# Antibody Fv design against citrate lyase acyl carrier protein

Target, citrate lyase acyl carrier protein from Tissierellia (possibly one domain of it): MTITCGYERKSDCVVTVMLTDGDIDIEIYSKIEKLFGNQMRNAVKGGAEDLGVKGAKIIVNDFGALDFVIKARTKTALREAMSRRG

Starting Fv: VH: QVQLVQSGAEVKKPGASVKVSCKASGYKKKIHEDHWVRQAPGQGLEWMGYIILNVPVKEYNQKFKDRVTMTRDTSTSTVYMELSSLRSEDTAVYYCARQSLVILFEEYWGQGTLVTVSS VL: DVVMTQSPLSLPVTLGQPASISCRSSQSLLTSFGQNRLHWFQQRPGQSPRRLIYKASELASGVPDRFSGSGSGTDFTLKISRVEAEDVGVYYCSQSYATPPTFGGGTKVEIK

Modelled complex:
């Protein structure tokens, strides 16, 4: 089951997650990915690490979000996904 | 123009299997979910499962888990749903539906495949 | 499984008049961050289903603004402000909160 958090609007992002048995797999869609893609991946990774998530597919569709927004949306979506596993 | 084109109608006997195909054309490769939904004659919609492109994730409705298999062939942009041990209750139109995980609101449905199971 | 209950089952309407369809779920569809995982589909005669509304109130691409969705938690409504001839068909609510996703039994909209 996929969980989507966020909005398609300026300075925000849409984060979609699904828990998996593999590693953390991150896919970023952003107009600024070539310049800031590693920073965005680090924000997503940080969110997963904060929650102890070992395996997930995480897709970020960015509309100009700051790194802390990306991290917050990632954690919100992951928390929801984890709560439904039980 | 994006299209999902499904294989043609099938007539099967009880106990047989059916494999329905769903081929995407005009769709640029993006991460997406491919769902299968069936509709018995005069009845509502029933979700069977999904498979996700480029992720080792698929999920079946528990009702069908022992009889359904979903696969994909990325080289032909085709997804398949196979249902085994058919019975008359499996007579339905089977739909594939694709939902983008990147572009919100991007969703496409195949035209449906009638599978008739009769003795 | 989450049970989705629609009413009415049949809805004869006059062209140009409003129509309203109710959907109730056996459990809340509201996520911890305030999103309702409730959707509306239209199936015209002889056609595949088409999403009209996602997440209770968001209009899908290409859907006319005479369609609207409202509600939260367990009770949801689809409204057509002025029914047109092409709105004939069966309307389904669906939940994506729990596995398996489930559909309501449908509401058949007909022109009287």
């Amino acid at each position: 089951m996929t969980i989507t958090c966020g909005y398609e609007r300026k300075s925000d992002c849409v984060v979609t997650v699904m828990l998996t048995d593999g590693d953390i797999d991150i896919e970023i869609y952003s107009k600024i990915e070539k310049l800031f893609g590693n920073q965005m991946r680090n924000a997503v990774k940080g969110g997963a690490e904060d929650l102890g998530v070992k395996g997930a597919k995480i897709i970020v569709n960015d509309f100009g979000a700051l790194d802390f927004v990306i991290k917050a949306r990632t954690k919100t979506a992951l928390r929801e996904a984890m709560s439904r596993r039980g | 123009q994006v299209q999902l084109v499904q294989s043609g109608a099938e007539v099967k006997k009880p106990g047989a299997s059916v494999k329905v195909s769903c081929k995407a054309s005009g769709y640029k490769k993006k991460i997406h979910e491919d769902h299968w939904v069936r509709q018995a004659p005069g009845q509502g919609l029933e979700w069977m499962g999904y498979i996700i492109l480029n992720v080792p994730v698929k999920e079946y409705n528990q009702k069908f888990k022992d009889r359904v298999t979903m696969t994909r062939d990325t080289s032909t942009s085709t997804v398949y749903m196979e249902l085994s041990s058919l019975r008359s209750e499996d007579t339905a139109v089977y739909y594939c539906a694709r939902q983008s995980l990147v572009i919100l609101f991007e969703e496409y449905w195949g035209q449906g495949t009638l599978v008739t199971v009769s003795s | 499984d989450v049970v989705m209950t629609q009413s009415p089952l049949s809805l004869p309407v006059t062209l140009g008049q409003p129509a309203s369809i109710s959907c109730r779920s056996s459990q809340s569809l509201l996520t911890s961050f305030g999103q309702n995982r409730l959707h509306w589909f239209q199936q015209r005669p002889g056609q595949s289903p088409r999403r009209l509304i996602y997440k209770a109130s968001e209009l899908a691409s290409g859907v006319p603004d005479r369609f609207s969705g409202s509600g939260s938690g367990t009770d949801f409504t689809l409204k057509i402000s002025r029914v047109e001839a092409e709105d004939v068909g069966v309307y389904y609510c669906s939940q994506s909160y729990a596995t398996p996703p489930t559909f309501g039994g449908g509401t058949k909209v007909e022109i009287k």

Numbering is sequential along each chain, not by an antibody scheme. In the starting model, the heavy chain lays hydrophobic side chains on the target's strands (V14, M18, Y29, K57, I59) and hydrogen-bonds to its N-terminus (M1, T2). The light chain spans target strand residues I3 to C5 and helix residues T76, E80 and R84. All structures and effects on binding here are computational predictions, not measurements.

1. The first candidate combines heavy-chain I52M and L104I, where the original residues rest on target M18 and V14, respectively. In the prediction, this mutant looks like a big step backward. No reliable pose emerges. Both substitutions stay hydrophobic, so shape may matter at one or both sites.

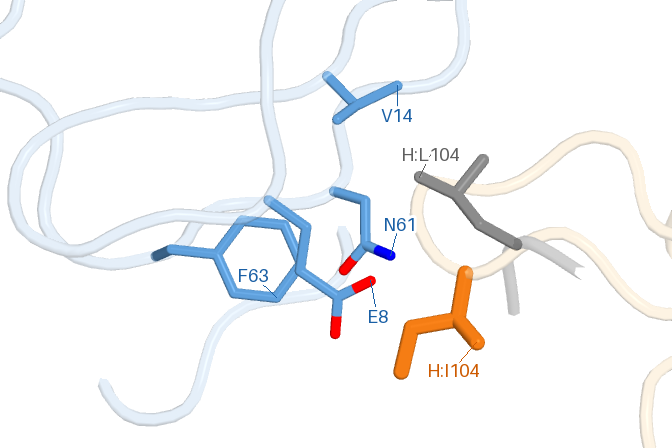
Heavy-chain L104I is overlaid on the parent pose, with the old side chain gray, the new one orange, and target E8, V14, N61 and F63 blue. Here and below, any dashes link polar atoms that lie close in one sampled model; only those that persist from model to model count as bonds in the text.

2. Heavy-chain L101M changes a leucine lying against target I59, and light-chain T99L a threonine grazing target M1. Predicted binding is sharply down against the parent sequence. The model cannot place the Fv with confidence; flexible methionine may fit the strand surface less well than leucine.

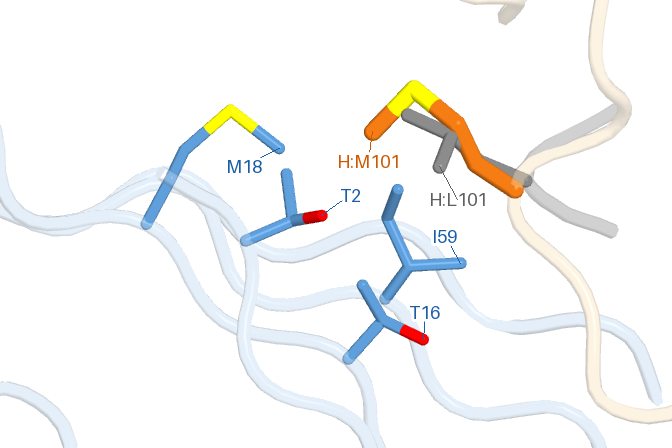
Heavy-chain L101M is overlaid on the parent pose beside target T2, T16, M18 and I59.

3. Light-chain S32K and F33W replace a serine hydrogen-bonded to target E80 and a phenylalanine nestled among target I3, T4, C5, T76 and E80. Versus the parent sequence, this candidate is predicted to be a much weaker binder. Its pose is uncertain. Tryptophan may be too large for the space between strand and helix.

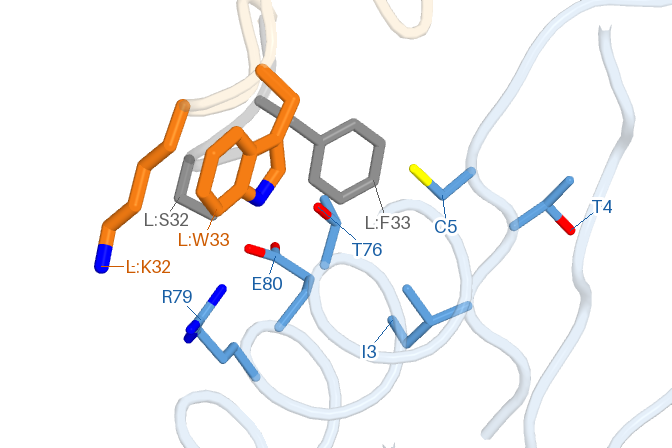
Light-chain F33W and S32K are shown with target I3, T4, C5, T76, R79 and E80.

4. Heavy-chain V57A trims a valine that brushes target T20, and light-chain T31V replaces a threonine against target E80. Together they make the modelled interaction neither stronger nor weaker, and neither is kept. The alanine contacts target M18 and the new valine still meets E80, suggesting that the threonine hydroxyl is dispensable.

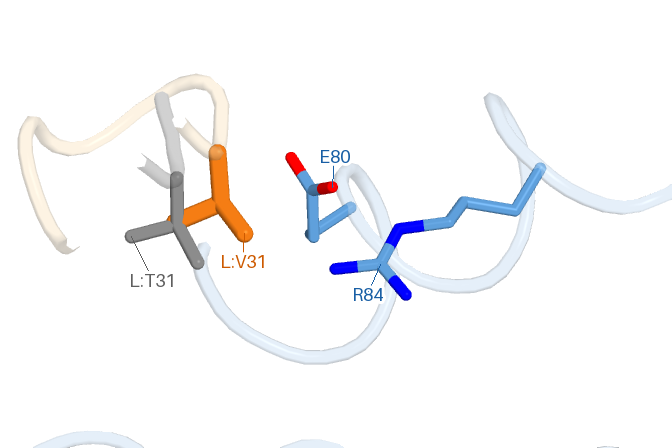
Light-chain T31V is shown with target E80 and R84.

5. Light-chain N36Y and K55R change CDR-L1 and CDR-L2 residues that have no consistent target contact. The pair appears to boost predicted binding greatly, and both enter the parent sequence. The tyrosine makes no lasting contact and the arginine only skims target T4 and G6, while heavy-chain L101 and L104 gain packing against target T2 and E8, respectively. The benefit may be indirect, through loop positioning, and cannot be assigned to either substitution.

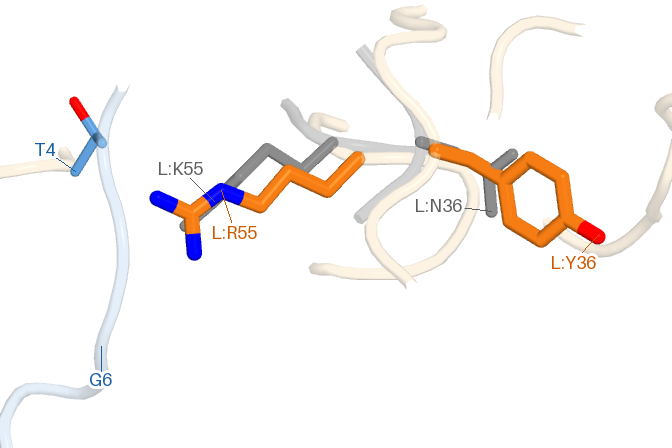
Light-chain K55R and N36Y are shown with target T4 and G6.

6. Light-chain S32L and Q35E replace hydrogen-bond partners of target E80 and the target T4 backbone, respectively. In the model, this candidate underperforms the parent sequence. Leucine packs against E80 and keeps the backbone bond but loses the side-chain one, while glutamate only grazes target T4 and Y7. These losses may outweigh new hydrogen bonds from heavy-chain L101 to target T16 and light-chain R55 to target G6.

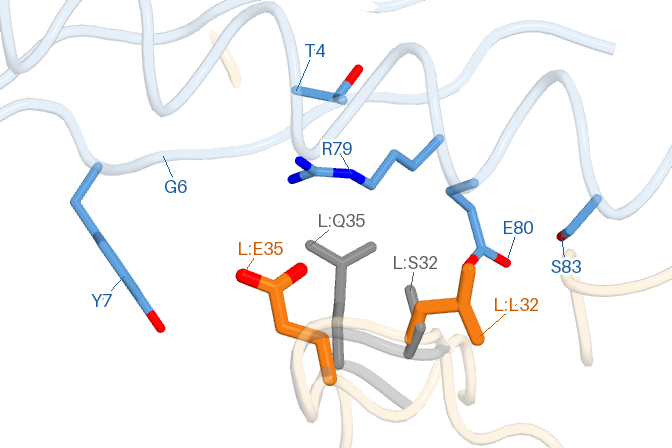
Light-chain S32L and Q35E are shown with target T4, G6, Y7, R79, E80 and S83.

7. Light-chain A98P replaces an alanine lightly touching target M1 and R84, and light-chain P101R a proline without steady contact. This mutant looks like an improvement in the prediction and becomes the parent sequence. Neither new residue holds a target contact, so a reshaped CDR-L3 may be shifting the fit. Hydrogen bonds form from heavy-chain L101 to target T16, and from light-chain Q35 and R55 to target Y7 and G6. Those from light-chain R37 and Y97 to target T2 and R84 disappear.

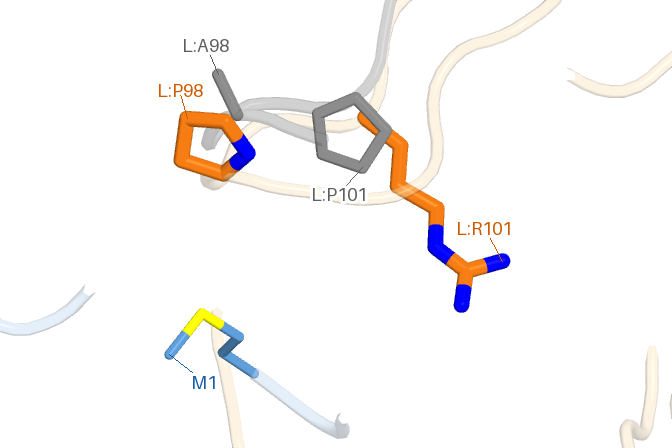
Light-chain A98P and P101R are shown with target M1.

8. Heavy-chain V57W enlarges a valine now resting on target M18, and light-chain R55L replaces the arginine bonded to the target G6 backbone. Computed binding is far down against the parent sequence, with no dependable pose. Leucine cannot make that side-chain bond, and tryptophan may crowd the strand.

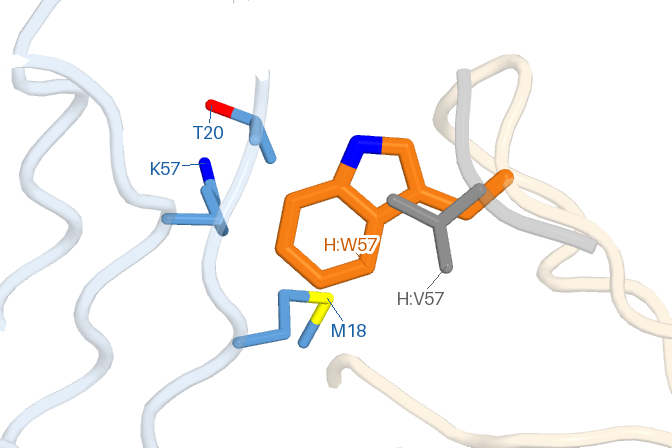
Heavy-chain V57W is overlaid on the parent pose beside target M18, T20 and K57.

9. Light-chain F33Y alters the ring among target I3, C5, T76 and E80. Light-chain Y97K replaces a tyrosine that covers target M1, I3, E80 and R84 and hydrogen-bonds to E80. This candidate is expected to bind much more weakly than the parent sequence. Its placement is unresolved; a buried hydroxyl or lost aromatic packing could be responsible.

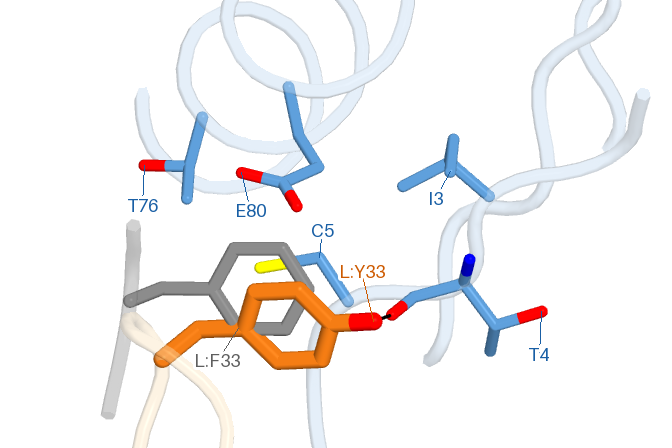
Light-chain F33Y is shown with target I3, T4, C5, T76 and E80.

10. Heavy-chain Y50L replaces a tyrosine hydrogen-bonded to the target M1 backbone, and light-chain F33K the ring between the target's strand and helix. They make the predicted interaction far weaker, and no clear pose results. The missing hydroxyl and a charge in a largely nonpolar site are both plausible costs.

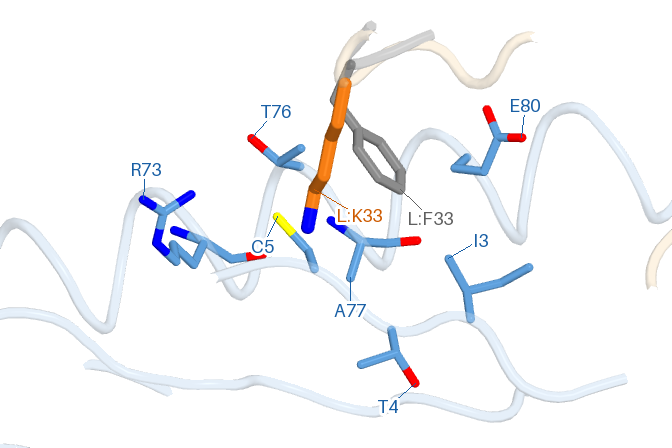
Light-chain F33K is overlaid on the parent pose near target I3, C5, R73, T76 and E80.

11. Heavy-chain I103A shortens a residue skimming target E8 and N61, and light-chain S32N replaces the serine bonded to target E80. The pair appears to compromise modelled binding severely. No trustworthy contacts are available, but asparagine may not reproduce serine's short hydrogen-bonding reach, or the isoleucine may support CDR-H3.

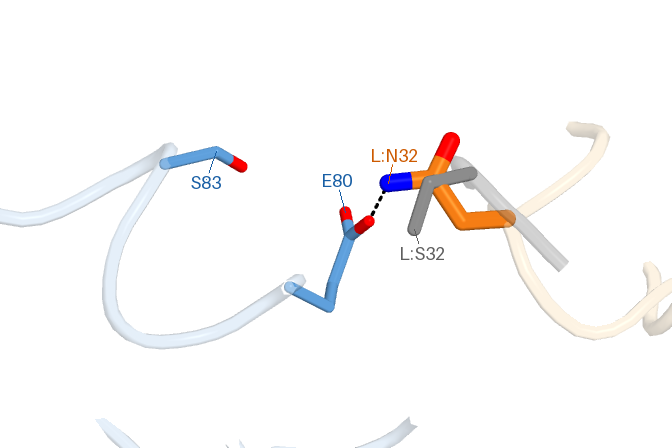
Light-chain S32N is shown with target E80 and S83.

12. Heavy-chain V55D changes a valine against target K57. Heavy-chain L101R changes a leucine that lies across target T2, T16 and I59 and bonds to T16 through its backbone. The candidate greatly underperforms the parent sequence in the prediction and finds no settled pose. Charges probably suit this patch poorly, even beside a target lysine.

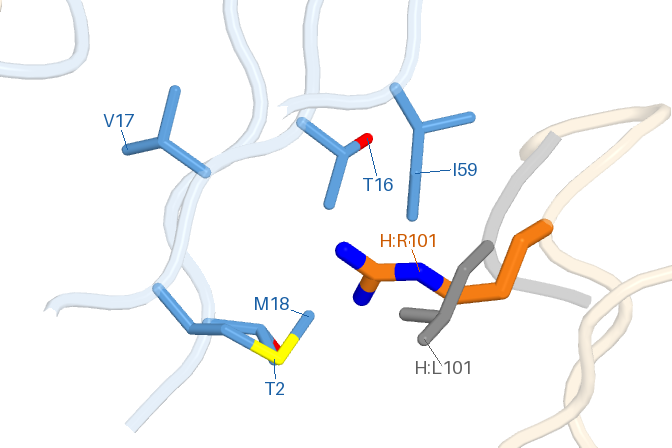
Heavy-chain L101R is overlaid on the parent pose beside target T2, T16, V17, M18 and I59.

13. Heavy-chain Y50F and E59D alter two side chains hydrogen-bonded to the target M1 backbone. Computationally, this mutant looks like a major step backward. The pose is unreliable, but removing the hydroxyl and shortening the acid may release the target's N-terminus.

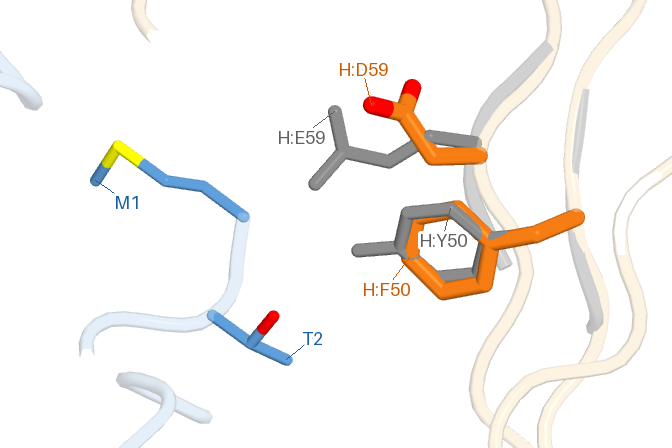
Heavy-chain Y50F and E59D are overlaid on the parent pose beside target M1 and T2.

14. Heavy-chain Y50M and I103F replace the tyrosine bonded to target M1 and the isoleucine brushing target E8 and N61. Predicted binding is steeply down. Methionine loses the contact, a likely cause, while phenylalanine remains peripheral. Heavy-chain L101 loses its bond to target T16, and light-chain T31 and Y97 lose packing on target E80 and I3. New light-chain contacts with target T4, Y7 and E8 apparently do not compensate.

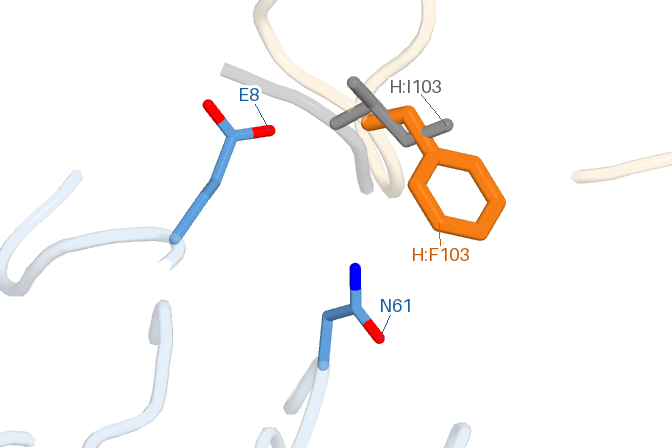
Heavy-chain I103F is shown with target E8 and N61.

15. Heavy-chain E59F replaces the glutamate bonded to target M1, and light-chain F33M the ring against target I3, C5, T76 and E80. Versus the parent sequence, this is predicted to be by far the weaker binder. It lacks a convincing pose. Phenylalanine cannot supply the hydrogen bond, and methionine may fill the ring's site poorly.

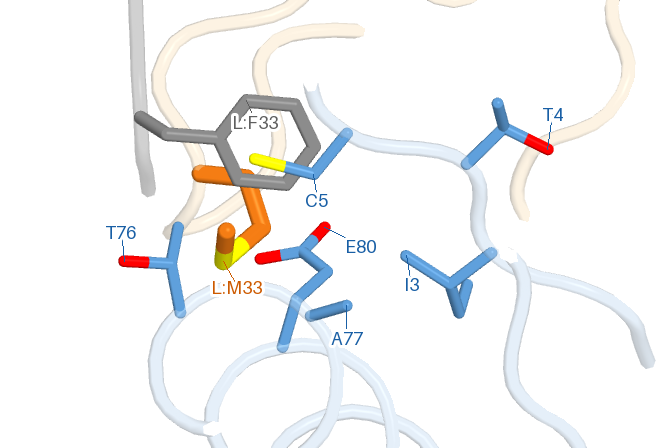
Light-chain F33M is overlaid on the parent pose near target I3, C5, T76 and E80.

16. Heavy-chain V57W, at the contact with target M18, is paired with light-chain Q35I, which replaces a glutamine hydrogen-bonded to target Y7. They make the computed interaction much weaker and leave the pose undetermined. Tryptophan's bulk is again a suspect, as is the lost amide.

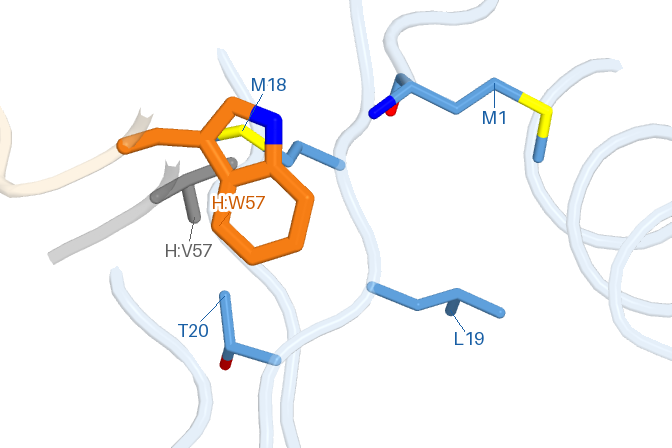
Heavy-chain V57W is shown with target M1, M18, L19 and T20.

17. Heavy-chain K30Y replaces a lysine just reaching target Y29, and light-chain Y97H the tyrosine spanning target M1, I3, E80 and R84. The pair appears to compromise predicted binding. The new tyrosine packs against Y29 and heavy-chain E59 gains packing on M1, but histidine retains only M1. Losing the helix contacts probably outweighs those gains.

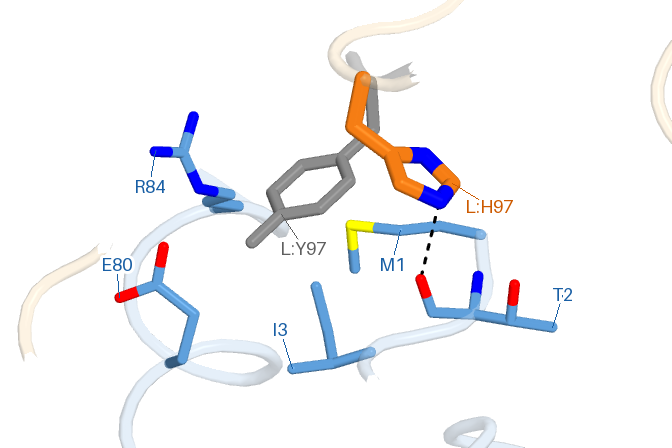
Light-chain Y97H is shown with target M1, T2, I3, E80 and R84.

18. Heavy-chain E59L replaces the glutamate bonded to target M1. Heavy-chain V102Y replaces a valine that touches target Y29 and N61 and bonds to N61 through its backbone. In the model, the candidate falls far short of the parent sequence, without a credible pose. The lost glutamate bond or tyrosine's bulk could explain this.

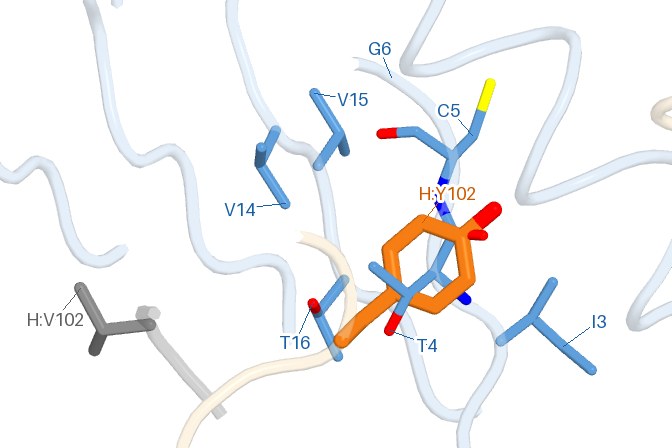
Heavy-chain V102Y is overlaid on the parent pose near target I3 to G6 and V14 to T16.

The best design is candidate 7, carrying light-chain N36Y, K55R, A98P and P101R with an unchanged heavy chain. It is predicted to bind far better than the starting Fv, with moderate confidence in the modelled interface.

Final Fv: VH: QVQLVQSGAEVKKPGASVKVSCKASGYKKKIHEDHWVRQAPGQGLEWMGYIILNVPVKEYNQKFKDRVTMTRDTSTSTVYMELSSLRSEDTAVYYCARQSLVILFEEYWGQGTLVTVSS VL: DVVMTQSPLSLPVTLGQPASISCRSSQSLLTSFGQYRLHWFQQRPGQSPRRLIYRASELASGVPDRFSGSGSGTDFTLKISRVEAEDVGVYYCSQSYPTPRTFGGGTKVEIK

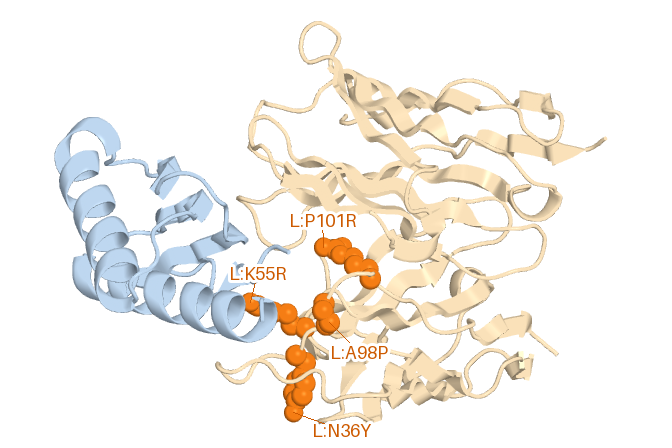
The final complex shows the target in pale blue, the Fv in pale orange, and side chains that differ from the start as orange spheres.

Because substitutions come in pairs, preferences at single positions are inferences. On the target's strands, the predictions favor branched aliphatic side chains: heavy-chain I52 and V57 on target M18, V55 on K57, L101 on T16 and I59, V102 on Y29 and N61, and L104 on V14. At the target's N-terminus, they favor the hydroxyl of heavy-chain Y50 and the full-length acid of heavy-chain E59.

From the light chain, they favor phenylalanine at 33 between strand and helix, serine at 32 and tyrosine at 97 bonding to target E80, glutamine at 35 for target Y7, and arginine at 55 for the target G6 backbone. The predicted gains come from light-chain positions that initially make little or no contact. The predictions therefore favor exploring those margins, while avoiding added charge or bulk in the packed sites and any loss of hydrogen bonds to target M1 and E80.